Biochemist: An arginine stands on a strand of our target, a DUF1579 domain-containing protein from Thermomicrobia, facing an aspartate of a 91-residue minibinder.

The target sequence is MPNGSSESGFPGEPRPNETAHLLDALVGTWTTEIVHPLAPGSTIRGKANFEWLGDRSFLIHRWEVEHPDFPDGIAVIGRGDSGSEWAMHFFDSRGVHRVYATSFRDSQWAIWRDSPGFSQRFTGVLSESGQLISGRWEKSEGGATWEHDFDMSYRRAR

The starting binder is MKEEIKKKAREVSVEISRWGGGPGGSLPLPIFREPLKEKIKSLSDEEFVEYLRKTVLSMESQVADVPGNEEAEELLEEIKEILEEAEEELR

This is the structural model for those sequences.
């Protein structure tokens, strides 16, 4: 046998993540709606897109909010520190840069970040048709008690 | 709690609210200014101080995400001063 042919590969060389195909469920163009509990009668609309860079190497996520006071942004989703989680590098027009963890499994899309004082998490459920993601953002100062931040839905644009 | 302390807190909190959020949105925005002020106005003195403590912690995290941003740093310092005044008042 050649000396470790398949297992002697270059350390750190990216290989397709075993779960990368699960993120296919997000790929495409969506319209978005935000409903904040401080203004329950108001809906803030936007657009979102997810597309692969390369052969599932990175998932590029862009969004725009249809309101002049909301920032637009981009995120790059790639392999995280753990083999079962993805890292989401978030940037927006305020100059904010954050790193979230994200995963998609069993029709659930999760995004989270542990940051003392402002921990965040999102849970979204993809409908059976694949046309709607219904989600909720929550926040916490210490991770023990979580508070509803806002609701966000993604509807596939056709 | 002195009304002047609460009034400053409401105004600064509205400005701080512009720095929240995450992927795809989640910003407290100008259209939420009056609801946010009313929420703060309704707090008891103990709830108000706890609100300020949480706001300082949150803003410290937010400033770390935009290092060198003078507006964010100034808002953090301002809310910290308001917290100190509120804590002295509660003693």
């Amino acid at each position: 046998m050649p000396n470790g042919s398949s297992e002697s590969g270059f350390p750190g060389e990216p290989r397709p993540n075993e779960t990368a195909h699960l993120l296919d469920a997000l790929v495409g163009t969506w319209t978005t709606e935000i409903v904040h509990p401080l203004a329950p009668g108001s809906t803030i609309r936007g657009k979102a897109n997810f597309e692969w860079l390369g052969d599932r190497s990175f998932l590029i996520h862009r969004w725009e909010v249809e309101h002049p006071d909301f920032p637009d942004g981009i995120a790059v989703i790639g392999r995280g520190d753990s083999g079962s989680e993805w890292a989401m590098h978030f940037f927006d027009s305020r100059g904010v840069h954050r790193v979230y963890a994200t995963s998609f499994r069993d029709s659930q899309w999760a995004i989270w970040r542990d940051s003392p004082g402002f921990s965040q998490r999102f849970t979204g459920v993809l409908s059976e048709s694949g046309q709607l993601i219904s989600g909720r953002w929550e926040k916490s100062e210490g991770g023990a008690t979580w508070e509803h931040d806002f609701d966000m839905s993604y509807r596939r644009a056709r | 709690m002195k009304e002047e302390i609460k009034k400053k807190a409401r105004e600064v909190s509205v400005e701080i609210s512009r720095w929240g959020g995450g992927p795809g949105g989640s910003l407290p925005l100008p259209i939420f200014r009056e609801p946010l002020k009313e929420k703060i106005k309704s707090l008891s003195d103990e709830e108000f101080v706890e609100y300020l403590r949480k706001t300082v912690l949150s803003m410290e995290s937010q400033v770390a995400d935009v290092p060198g941003n003078e507006e964010a740093e100034e808002l953090l310092e301002e809310i910290k001063e308001i917290l100190e005044e509120a804590e002295e008042e509660l003693r």

Structural biologist: That is target R98, which joins target R113 in salt bridges to binder D65. All structures and outcomes here are computed, with no experiment behind them.

Biochemist: Each round changes the incumbent, the best binder so far. Would P30→E/L57→I outcompete the starting design?

Structural biologist: Plausibly not; the predictions look evenly matched, so the start stays. In helix 2, glutamate gives up proline's contact with target D69. In helix 3, isoleucine only grazes target P116 and G117, as leucine does.

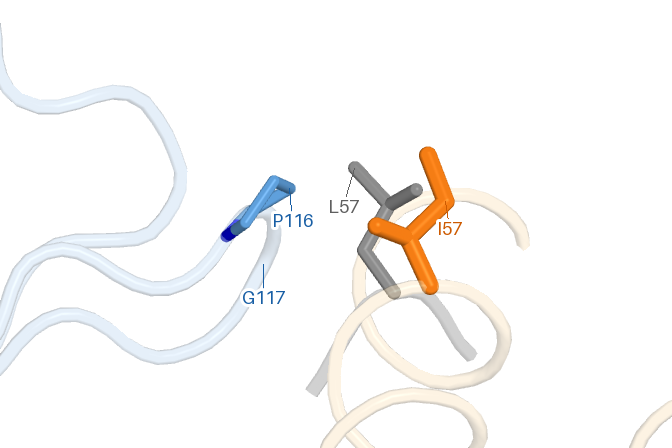
Binder L57→I beside target P116 and G117, with the old side chain gray, the new orange and target residues blue. The close-ups each come from a single predicted structure, whose polar contacts are dashed; the description keeps to bonds found in a majority of the models.

Biochemist: Should S26→Y/S58→Y count as a gain of binding?

Structural biologist: No, predicted binding is neutral, and neither is kept. Loop residue 26 trades a hydrogen bond to target D149 for packing against I34, H36, F70 and F150, while binder Y58 settles on target F118. The added contact brings no net benefit.

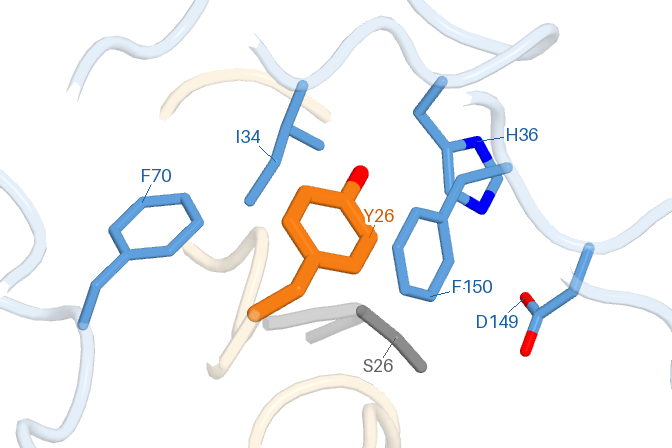
Binder S26→Y with target I34, H36, F70, D149 and F150.

Biochemist: I only have budget for improvements. Does L27→P/I31→E qualify?

Structural biologist: It does; predicted binding goes up, making this the incumbent. Proline keeps leucine's contacts with target F70 and P71 and may stiffen the binder's loop. E31 reaches target S42, where isoleucine has no steady partner. Either change could be responsible.

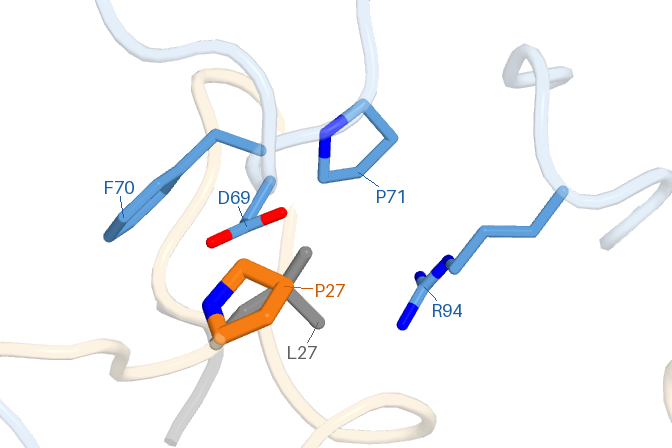
Binder L27→P with target D69, F70, P71 and R94.

Biochemist: Is the effect of R18→K/S26→T on affinity positive, negative or null?

Structural biologist: Negative in the model. In helix 1, lysine preserves the backbone hydrogen bond with target R94. Residue 26, by now resting on target F150, moves to H36 as threonine, and binder P30 loses target H67. Perhaps branching unsettles the loop.

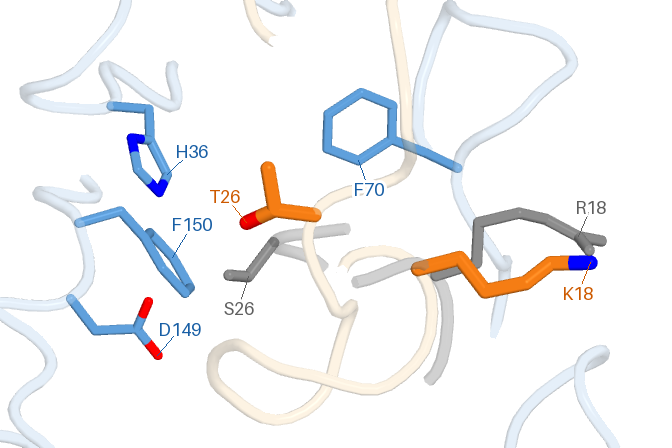
Binder S26→T, from the R18→K/S26→T variant, with target H36, F70, D149 and F150.

Biochemist: Does binding rise after K54→Q/V66→L?

Structural biologist: No, it is predicted to fall. Glutamine still touches target E141, and leucine adds target G95 to valine's V96 contact. Losing a positive charge near E141 might matter, but the contacts offer no clear explanation.

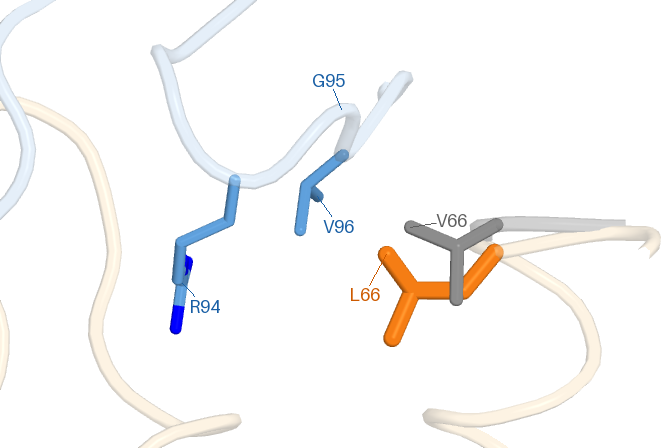
Binder V66→L with target R94, G95 and V96.

Biochemist: Would S26→N/L36→P outcompete the incumbent?

Structural biologist: No, it is expected to lose. Asparagine leaves target F150 to hydrogen-bond with H36. Proline abandons leucine's contact with target L38 and may distort helix 2, whose E31 and F32 also lose target S42 and L38, respectively.

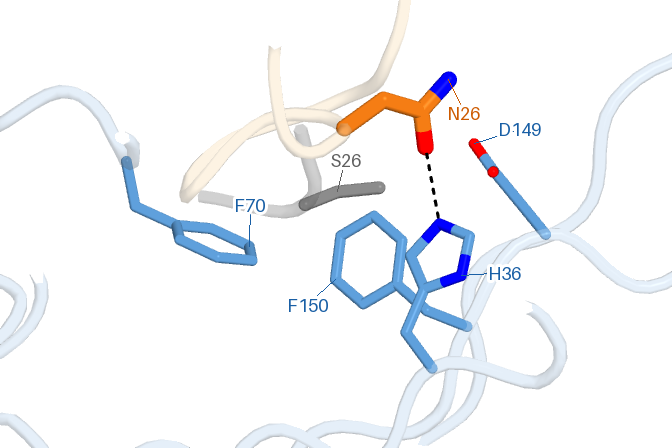
Binder S26→N with target H36, F70, D149 and F150.

Biochemist: Is R18→E/G22→A a gain-of-binding variant?

Structural biologist: No, the predicted loss is large. Alanine presses on target F150 where glycine only brushes the surface, and the binder shifts. Backbone hydrogen bonds vanish between binder residues 18, 19 and 21 and the target's R94 and R98. The methyl may crowd the loop, though the charge reversal could also contribute.

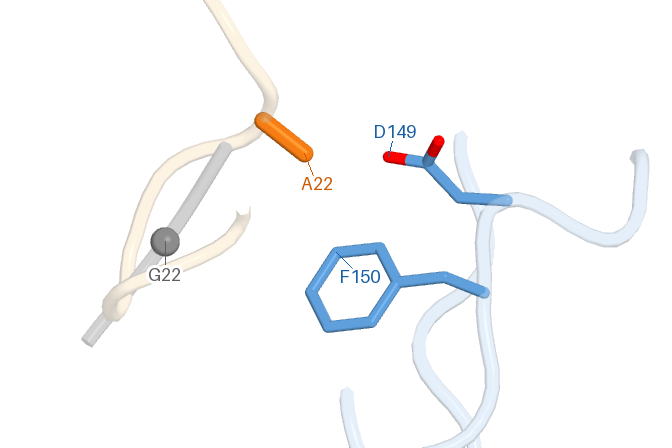
Binder G22→A near target D149 and F150, with the old binder laid onto the new pose.

Biochemist: Does S26→Y/E84→K earn a place in my budget?

Structural biologist: Yes, modelled binding goes up, and it becomes the incumbent. Tyrosine leaves target F150, hydrogen-bonds to W63 and lies against V65, F70, P71, D92 and R94, suiting a hydroxyl-tipped ring. Position 84, in helix 4, has no steady contact either way. Tyrosine sits differently than in round two, but both its companion change and the background differ, so credit is uncertain.

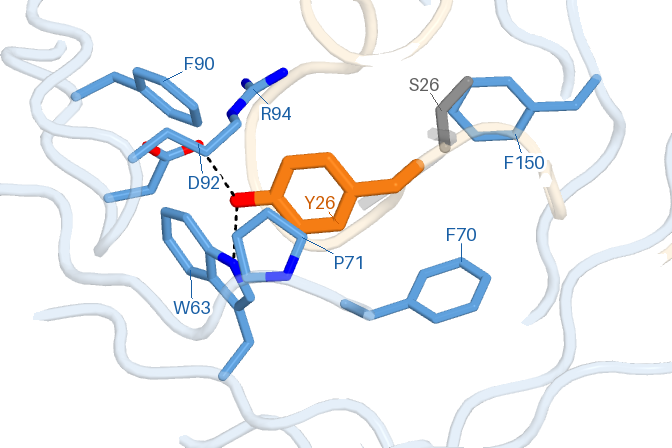
Binder S26→Y with target W63, F70, P71, F90, D92, R94 and F150.

Biochemist: Which way does G25→V/Q62→V move affinity?

Structural biologist: Downward, by prediction. V25 meets target P71 and R94, replacing a flexible loop glycine that skims I34 and F150. V62 only grazes target F118, which glutamine rests against; valine is probably too short.

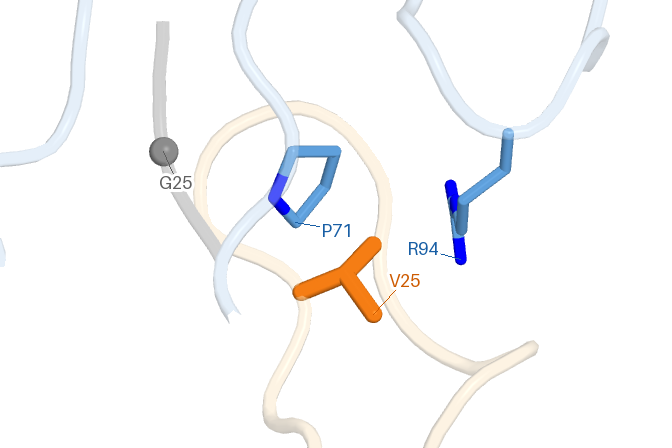
Binder G25→V near target P71 and R94, with the old binder laid onto the new pose.

Biochemist: Determine whether binding rises after Q62→G/D65→E.

Structural biologist: No, computed binding falls steeply. Glycine loses target F118 and may weaken helix 3. Glutamate keeps both salt bridges but loses aspartate's backbone-to-backbone hydrogen bond with target H97, and binder W19 loses its bond to target R94. Matching the charge apparently isn't enough.

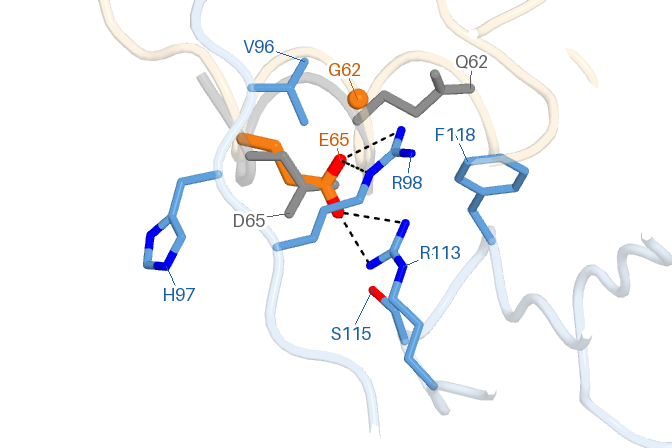
Binder Q62→G/D65→E with target V96, H97, R98, R113, S115 and F118.

Biochemist: Would L57→F/A64→K beat the incumbent?

Structural biologist: Yes, the model suggests so, and it takes over. Phenylalanine lies against target P116, G117 and E141, where leucine and isoleucine hardly reach. Binder S61 gains a hydrogen bond to the target P116 backbone. Residue 64 has no steady contact before or after, so the ring is the likelier cause, though untested alone.

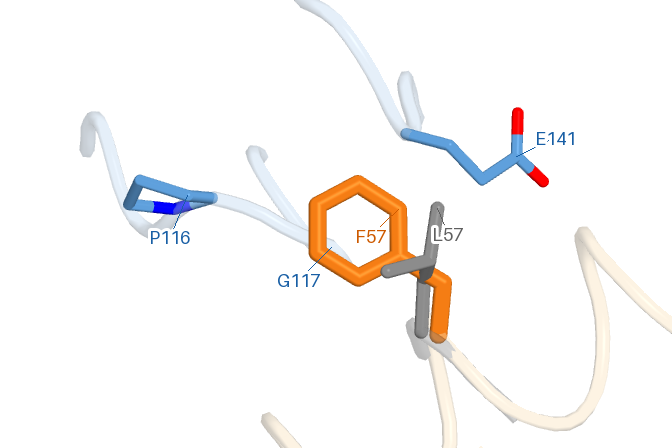
Binder L57→F with target P116, G117 and E141.

Biochemist: Should S61→E/Q62→L be considered a gain?

Structural biologist: No, it loses heavily in predicted binding. Glutamate retains the hydrogen bond to target S115 but forfeits serine's bond to the P116 backbone; leucine still contacts target F118. That target loop probably prefers something small at 61.

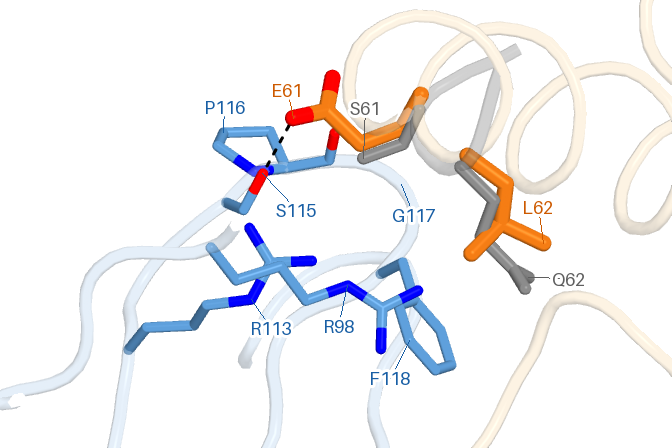
Binder S61→E/Q62→L with target R98, R113, S115, P116, G117 and F118.

Biochemist: Is G25→E/K39→R worth my budget?

Structural biologist: It isn't; expected binding goes down. Arginine swaps lysine's contact with target L38 for a salt bridge to E147. But glutamate, replacing a glycine that grazes target F70, brings negative charge near target D149, and repulsion may outweigh the bridge.

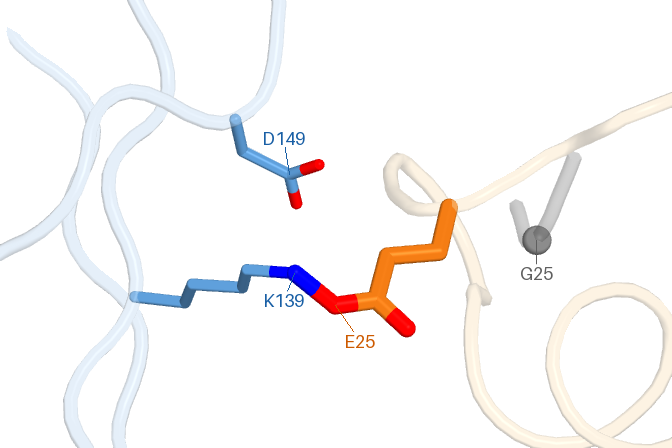
Binder G25→E near target K139 and D149, with the old binder laid onto the new pose.

Biochemist: Is P27→I/V66→Y positive, negative or null for affinity?

Structural biologist: Negative, as modelled. Isoleucine contacts target H36 and F70, where proline now only brushes F70. Tyrosine keeps target V96 but loses G95, and binder R18 and W19 each lose a contact with neighbouring target R94. Bulk at 66 may disturb that region.

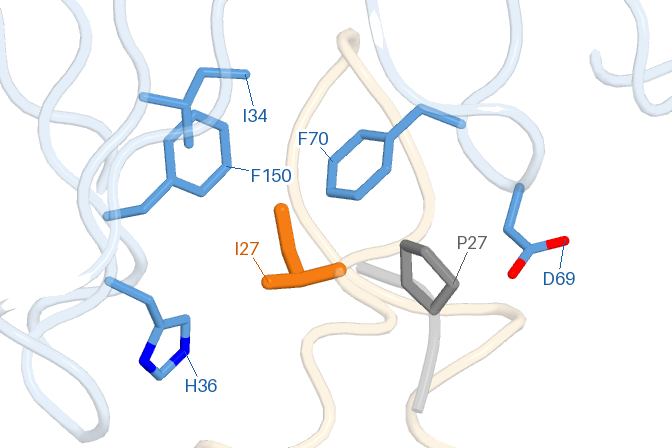
Binder P27→I with target I34, H36, D69, F70 and F150.

Biochemist: Does binding rise with Y26→S/S61→Q?

Structural biologist: No, the prediction is a fall. S26 still touches target F70, which is tyrosine's remaining partner, and adds P71. Q61, like glutamate, keeps target S115 but loses the P116 backbone bond. That implicates size at 61, although the lost ring may also count.

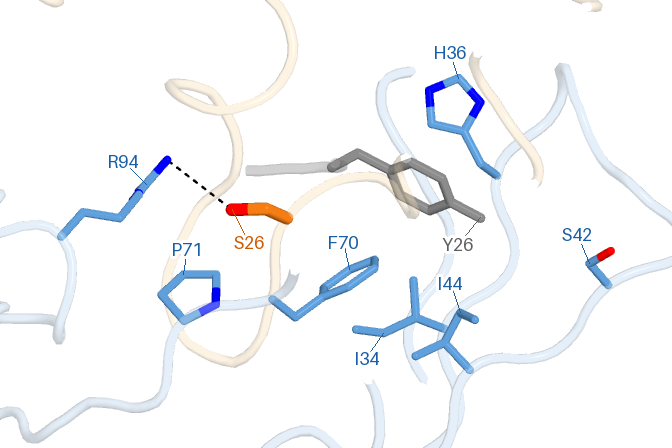
Binder Y26→S with target I34, H36, S42, I44, F70, P71 and R94.

Biochemist: Would P23→D/F32→Y outcompete the incumbent?

Structural biologist: No, it is predicted to lose. Loop residue P23 nestles against target F90, Y100 and W137; aspartate retains only W137, and its charge likely suits those rings poorly. Y32 keeps target H36 but exchanges L38 for A39.

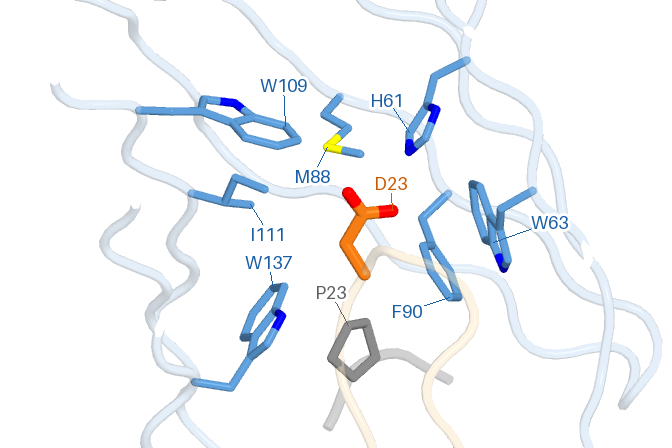
Binder P23→D near target M88, F90 and W137, with the old binder laid onto the new pose.

Biochemist: Does F32→W/V66→W count as a gain?

Structural biologist: No, it loses predicted binding. W32 spreads over target H36, A39, I44 and F70 but leaves L38, while W66 keeps target V96 and loses G95. Both rings may be oversized.

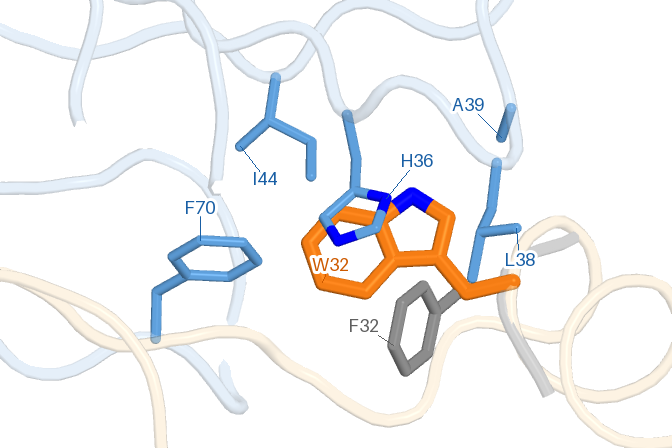
Binder F32→W with target H36, L38, A39, I44 and F70.

Biochemist: Which design comes out best overall?

Structural biologist: The round eleven incumbent, carrying S26→Y/L27→P/I31→E/L57→F/A64→K/E84→K. It is predicted to bind far better than the start, with a confidently modelled interface.

Its sequence is MKEEIKKKAREVSVEISRWGGGPGGYPPLPEFREPLKEKIKSLSDEEFVEYLRKTVFSMESQVKDVPGNEEAEELLEEIKEILKEAEEELR

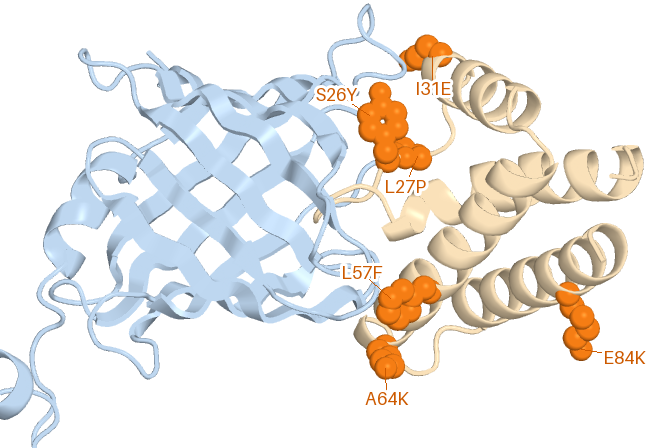
The final complex, with the target pale blue, the binder pale orange and side chains differing from the start as orange spheres.

Biochemist: What does this target want from a binder?

Structural biologist: Changes come in pairs, so individual preferences are inferences. The predictions favor aspartate at 65 against target H97, R98 and R113, and backbone bonds from binder R18 and W19 to target R94. In the loop, they favor glycines at 22 and 25, proline at 23 among the target's aromatics, and Y26 and P27 near target F70. Helix 2 does best with E31 at target S42, and F32 and L36 on target L38. Along target S115 to F118, they favor an aromatic at 57, a small hydrogen-bonding serine at 61 and glutamine at 62.

They disfavor acids at 18, 23 and 25, proline at 36, long side chains at 61, very short ones at 62, and anything tried that is bigger than valine at 66.